# Side-chain changes in a nanobody against a putative sensory transduction regulator

The surface covered by this nanobody ran from a set of strands, across a protruding loop, to a helical region with both hydrophobic and charged side chains. It belongs to a putative sensory transduction regulator from Actinomycetes. The binder's CDR2 and nearby framework lay against the strands, while CDR3 reached over the loop to the helices.

Target sequence: MSAEAAARAAVERCLAEAGVDFESPSPGSYLVRLPGRRKLATWTWLVVGAHSVKVEAFFCRRPDENHAAFYRWLLEKNARMYGVRFALDPIGDVYLTGHIAHAAVGDDEVDRVLGAVLEYSDDYFNPALELGFGTAIRKEWAWRTSRGESTRNLEAFRHLAEPAE

Starting nanobody: EVQLVESGGGLVQAGGSLRLSCAASGFTISTGNMYWYRQAPGKEREWVAAIDFNGFTIYADSVKGRFTISRDNSKNTVYLQMNSLKPEDTAVYYCNVERYGRAGYYENYWGQGTQVTVSS

Predicted structure:
Amino acid sequence: MSAEAAARAAVERCLAEAGVDFESPSPGSYLVRLPGRRKLATWTWLVVGAHSVKVEAFFCRRPDENHAAFYRWLLEKNARMYGVRFALDPIGDVYLTGHIAHAAVGDDEVDRVLGAVLEYSDDYFNPALELGFGTAIRKEWAWRTSRGESTRNLEAFRHLAEPAE
Amino acid sequence: EVQLVESGGGLVQAGGSLRLSCAASGFTISTGNMYWYRQAPGKEREWVAAIDFNGFTIYADSVKGRFTISRDNSKNTVYLQMNSLKPEDTAVYYCNVERYGRAGYYENYWGQGTQVTVSS
């Protein structure tokens, strides 16, 4: 059995044992739904290549503003992250991406990396939005308040809507 | 204002089929991830199927091979085709959207639900 074939088998076994929902749209590619607390799901690709399993999950769209601070923040977080890191795609959207060497693809490592993806996606989302979308968040809060519409989806950003103290 | 309205539920015998619809207003469905959830009496709401903004689909193991999620962007509507229905599929089915609003933040909206009852 080739290292690539063994890695496919290990990934499939780990996904089934973890009880995560996934589909395989083509051989060696797996789209995984990771349910979160703040987000309903983090959609994560696992792609078995010749030398490693690539991990990739969309995090947030390209920031509107505060680009230097936003990208610095991502780099600072990358230094402490396990298995994956923030990266930009060609249009500036932010992804969590990483690789698992075939030799490390065991039941524990796939699950550990998926847990990390979910944790970072879920925990870092709101702070990232505050940095890159603060102006738009303040405007949306004001707009919804002026129309008597719910601000439930903005509750994490209430401190941005209130006057500075 | 985002609104999601489910329809197409009803009573059906085991082995039968139903097609649920979720008509969306206040946003364009191709810009978000759309989900079907269900909740049986006395149970927690559980996820059933999803379609992302690129059109990729994922299903819960309990419905894989029997249910198909799809969308029609021209009607701004998401569908759930449910085949080979079983009594355990009996539940209120909810449509949900996950998308990024104008401020880039995560938005989560639910429909009111449509009842599906599968008799044995």

All structures and outcomes here were computed, and no experiment supports any statement about binding. Residues are numbered sequentially along each chain, without an antibody numbering scheme. Each round made one change to the current lead, meaning the best design up to that point.

## CDR3 at the edge of the interface

Round 1 changed the binder's glycine 101 to serine and gave a poorer predicted binder than the starting design. Gly101 had only grazed the target's Arg61, and with serine the complex could not be modelled reliably. Glycine may have allowed a loop shape that serine disfavors, but there were no dependable new contacts to check this against.

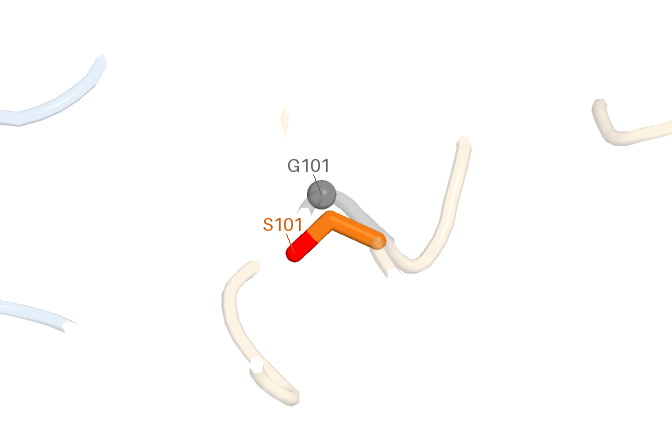
Glycine 101 to serine, with the old side chain in gray and the new in orange; target residues are blue in the close-ups, though none is near enough to appear here. Dashes in these pictures mark polar contacts in a single prediction; the discussion ignores those that don't recur across predictions.

## CDR2 on the strands

In round 2, changing aspartate 52 to isoleucine in CDR2 was predicted to improve binding. Asp52 had rested against the target's Trp43, and Ile52 kept that contact while also reaching Leu31. Covering a carboxylate with nonpolar groups strips it of water, so isoleucine probably suited this patch better. Elsewhere, the binder's Glu107 and Trp110 gained contacts, while its Tyr35 and Ile58 lost some. This design became the current lead.

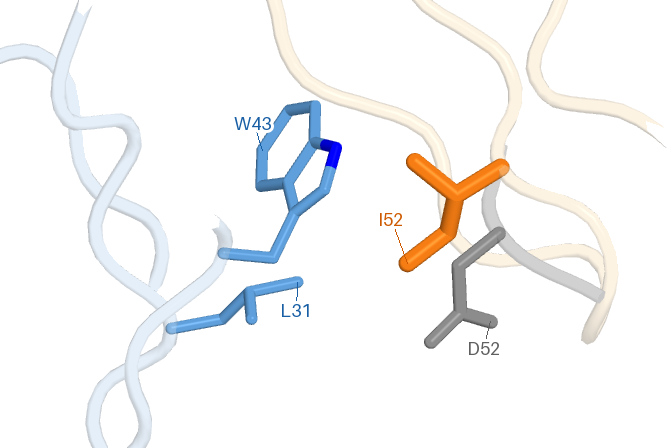
Aspartate 52 to isoleucine, beside the target's Leu31 and Trp43.

## CDR3 against the helices

Round 3 took tyrosine 105 to leucine in CDR3, and the design ranked higher. Tyr105 had lain against the target's Glu140 and Leu154 and hydrogen bonded to Arg144. Leu105 instead settled among Ile137, Leu154 and Phe157, an entirely hydrophobic set of target side chains. That fit apparently outweighed the loss of hydrogen bonds to Arg144, both from this position and from the binder's Tyr109. Leu105 was carried forward alongside Ile52.

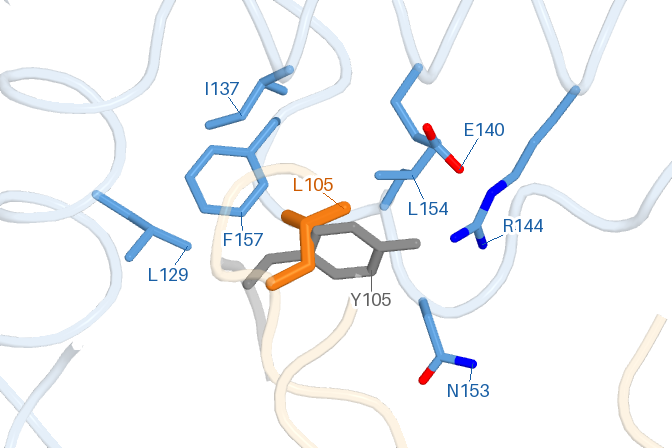
Tyrosine 105 to leucine, with target residues including Ile137, Glu140, Arg144, Leu154 and Phe157.

Changing the binder's tyrosine 100 to glutamine in round 4 was predicted to be very harmful. The tyrosine had pressed against the target's Phe58 and Phe125 and hydrogen bonded to Lys39. Glutamine still touched Phe125 but traded the other two partners for Cys60 and Arg61, bonding to the backbone of the latter. The new polar contact seems to have been a poor substitute for covering Phe58, and Tyr100 stayed.

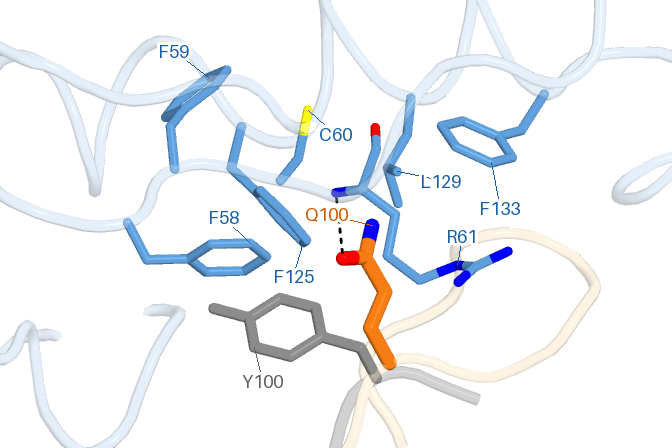
Tyrosine 100 to glutamine, near the target's Phe58, Cys60, Arg61 and Phe125.

Round 5 tried glycine 101 to serine again, now with Ile52 and Leu105 present, and it ranked far lower than the current lead. Glycine had no consistent partner here, whereas serine hydrogen bonded to the target's Glu140. However, the binder's Arg102 lost its salt bridge to that glutamate, and its Tyr100 lost the bond to target Lys39. Disturbance on both sides suggested that serine had reshaped the loop, which would also fit round 1.

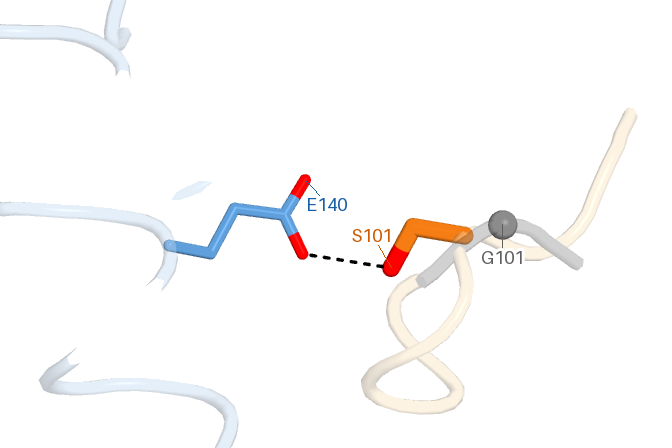
Glycine 101 to serine, next to the target's Glu140.

## The strand patch and the protruding loop

Round 6 changed isoleucine 52 to aspartate, restoring the starting residue, and produced a much poorer predicted binder. Contact with the target's Leu31 disappeared, leaving only Trp43. Over in CDR3, the binder's Asn108 also lost its contacts with target Leu40, Arg152 and Asn153. The reversal supported the inference from round 2 that this site favors a nonpolar side chain, and Ile52 was retained.

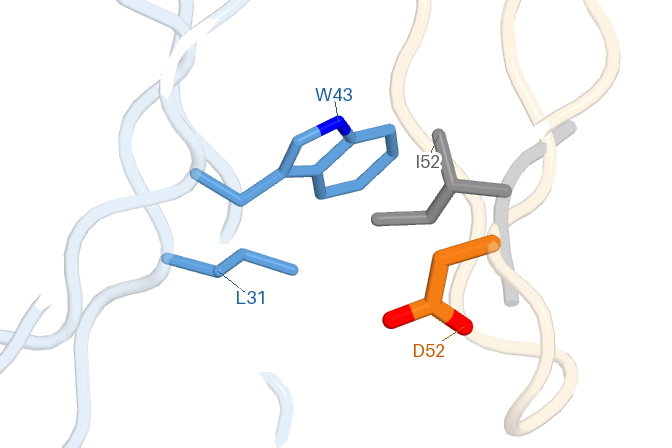
Isoleucine 52 to aspartate, with Leu31 and Trp43 of the target.

In round 7, asparagine 108 to tyrosine in CDR3 was predicted to impair binding severely. Asn108 had touched the target's loop residue Leu40 and used its own backbone to hydrogen bond with Arg152 and Asn153. Tyrosine kept the first two interactions but lost the bond to Asn153, and the binder's Trp110 came away from Leu40. The larger ring may have crowded this stretch out of position, and the change was dropped.

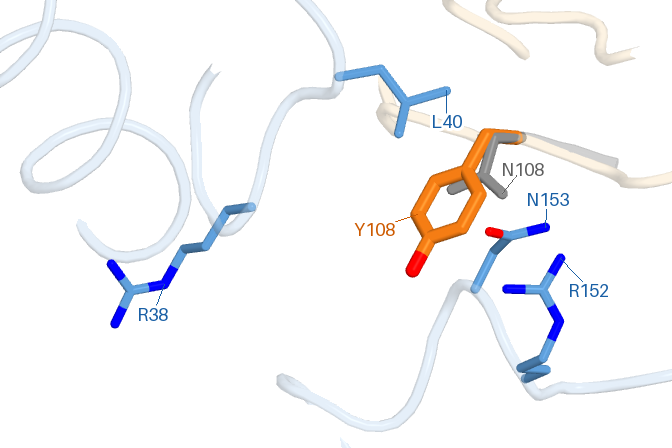
Asparagine 108 to tyrosine, among the target's Arg38, Leu40, Arg152 and Asn153.

Round 8 changed the binder's tyrosine 100 to aspartate, and the design ranked far lower. No trustworthy placement emerged to compare with the tyrosine's contacts on target Lys39, Phe58 and Phe125. Although a nearby lysine might attract an acid, a short, charged side chain was probably a bad match for two phenylalanine rings.

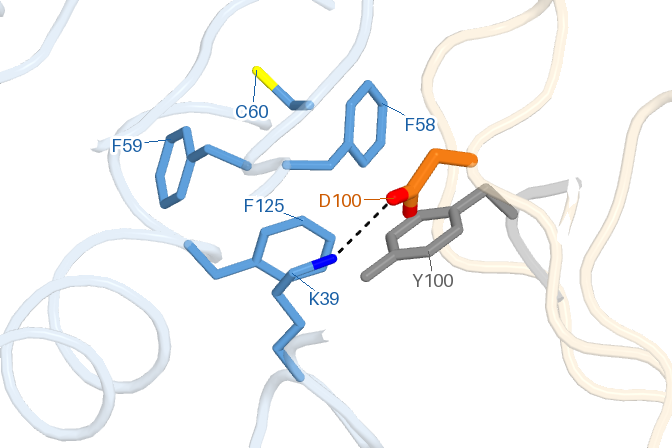
Tyrosine 100 to aspartate, with target residues including Lys39, Phe58 and Phe125.

## CDR1 and CDR2 around the target's Trp43

Round 9 changed tyrosine 35 to glutamate in CDR1 and gave a much better predicted binder. Tyr35 had leaned on the target's Ala41 and Trp43, with a hydrogen bond to the latter. Glu35 made only glancing contact with those residues and Arg33, so its own contacts did not explain the gain.

Around it, the binder's Tyr37 gained a hydrogen bond to target Arg33, and its Glu98 and Tyr100 settled against target Leu40 and Lys39, respectively, although its Leu105 lost touch with Ile137. Removing the ring may have let the target's loop seat more closely, and a negative charge near Arg33 may also have helped. Glu35 joined the current lead.

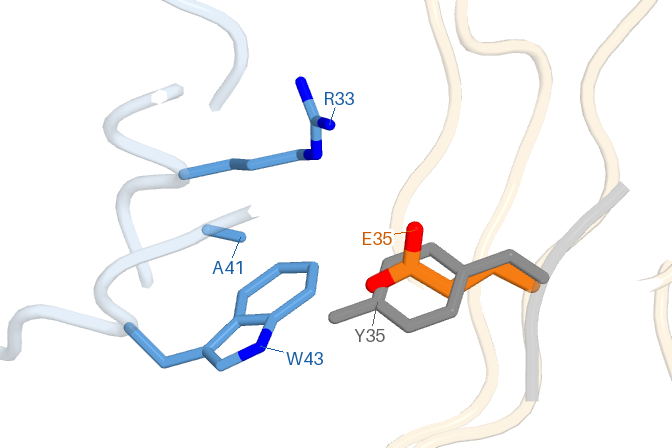
Tyrosine 35 to glutamate, facing the target's Arg33, Ala41 and Trp43.

The change in round 10, isoleucine 52 to valine, was predicted to be harmless, with no clear gain. Valine reached the target's Leu31 and Trp43 just as isoleucine had. Either branched hydrophobic residue appeared sufficient to span the pair, and the current lead kept Ile52.

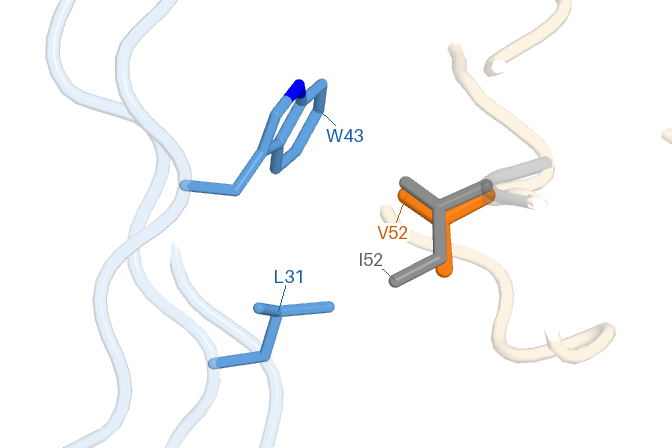
Isoleucine 52 to valine, alongside the target's Leu31 and Trp43.

## Charged residues around the site

Round 11 took arginine 102 to asparagine in CDR3, and the design ranked about level with the current lead. Asparagine stayed in contact with the target's Glu140 but could not form the arginine's salt bridge. That bridge seemed to contribute little, so its loss alone was unlikely to explain round 5. Arg102 remained.

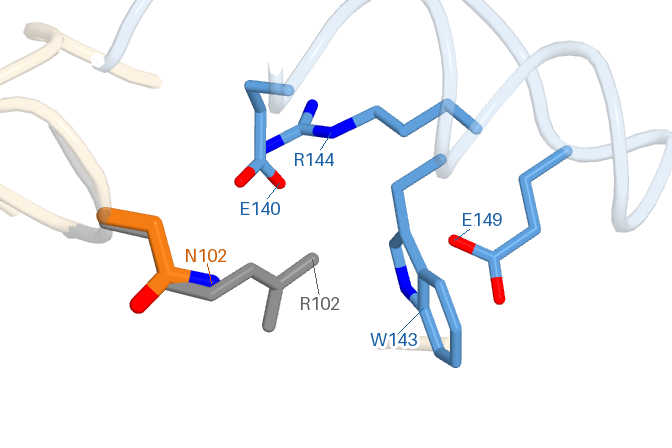
Arginine 102 to asparagine, near the target's Glu140, Trp143, Arg144 and Glu149.

Changing the binder's asparagine 108 to aspartate in round 12 left predicted binding about the same. Aspartate preserved the contact with target Leu40 and the backbone bonds to Arg152 and Asn153, and added a salt bridge to Arg152. Any benefit may have been offset, because the binder's Glu98 lost its contacts with the target's loop and its Glu1 came near the like-charged target Glu149. Taken with round 7, this suggested that size mattered more than charge here. The change was not kept.

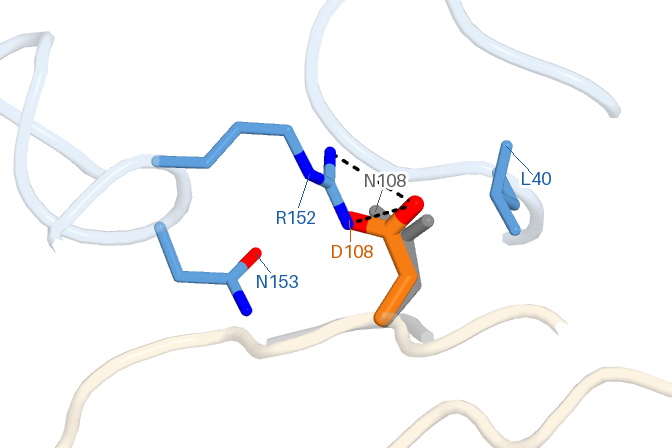
Asparagine 108 to aspartate, with the target's Leu40, Arg152 and Asn153.

In round 13, tyrosine 59 to histidine in CDR2 was predicted to be neutral. Tyr59 had hydrogen bonded through its backbone to the target's Glu23, which histidine only brushed. Neither that bond nor the tyrosine side chain appeared essential, and the current lead was unchanged.

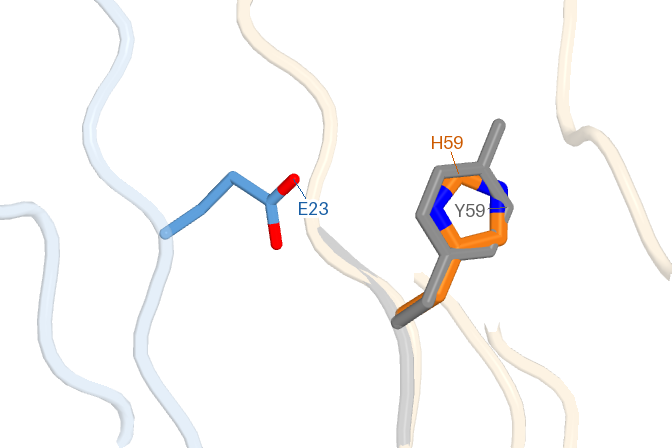
Tyrosine 59 to histidine, beside the target's Glu23.

## CDR3 between the target's Lys39 and Phe125

Round 14 changed the binder's tyrosine 106 to lysine, which was predicted to impair binding. Tyr106 had lain against the target's Lys39 and Phe125 while hydrogen bonding to the backbone of Leu40. Lysine touched Leu40 and Phe125 and bonded to the backbone of Ala41 instead. The binder's Tyr100 also lost its hold on target Lys39, and its Trp110 left Leu40. A second positive charge may have pushed Lys39 away, and Tyr106 stayed.

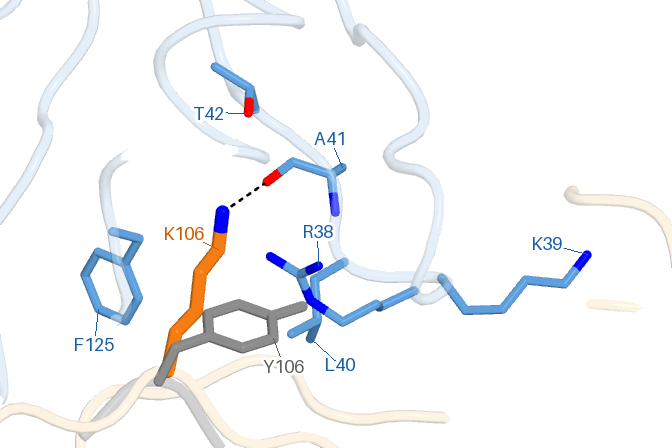
Tyrosine 106 to lysine, with target residues including Lys39, Leu40, Ala41 and Phe125.

With the binder's tyrosine 100 changed to isoleucine in round 15, the design ranked about the same as the current lead. Of the tyrosine's target partners, Lys39, Phe58 and Phe125, isoleucine kept only Phe58, while the binder's Glu98 gained a hydrogen bond to the backbone of target Leu40. Hydrophobic contact with Phe58 therefore looked like the main requirement, although glutamine and aspartate had been tried on an earlier lead. Ile100 was not carried forward.

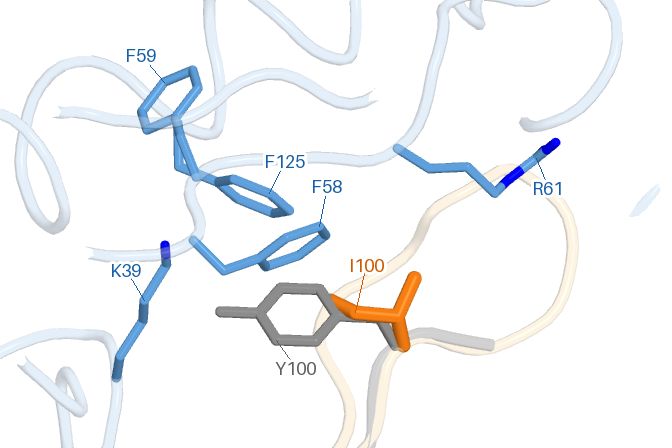
Tyrosine 100 to isoleucine, near the target's Lys39, Phe58, Phe59, Arg61 and Phe125.

## The interface as a whole

The best design was the one from round 9, combining tyrosine 35 to glutamate, aspartate 52 to isoleucine and tyrosine 105 to leucine. It was a far better predicted binder than the start, and its interface was modelled with confidence.

Final nanobody: EVQLVESGGGLVQAGGSLRLSCAASGFTISTGNMEWYRQAPGKEREWVAAIIFNGFTIYADSVKGRFTISRDNSKNTVYLQMNSLKPEDTAVYYCNVERYGRAGLYENYWGQGTQVTVSS

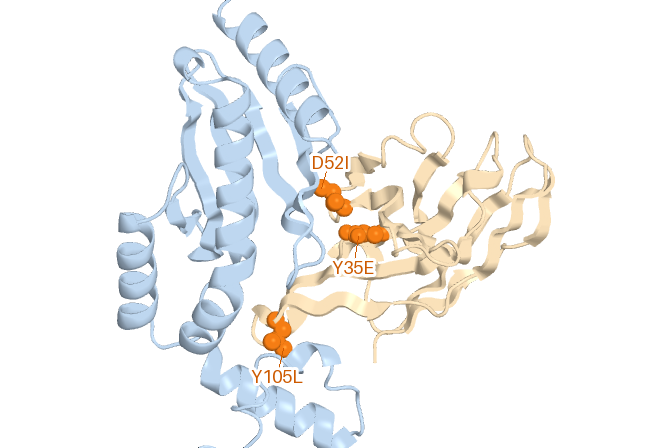
The final complex, with the target in pale blue, the binder in pale orange and the side chains that differ from the start as orange spheres.

The predictions favored hydrophobic side chains at three binder positions: isoleucine or valine at 52 over the target's Leu31 and Trp43, tyrosine or isoleucine at 100 against its Phe58, and leucine at 105 beside its Leu154 and Phe157. Around the target's protruding loop, they favored a binder with glutamate over tyrosine at 35, tyrosine over lysine at 106, and a compact asparagine or aspartate at 108, with glycine retained at 101.

Binder positions 59 and 102 each tolerated the one substitution tried, and an extra hydrogen bond or salt bridge was no guarantee of a higher rank. The choices to avoid, on these predictions, were aspartate at 52, glutamine or aspartate at 100, serine at 101, lysine at 106 and a bulky tyrosine at 108.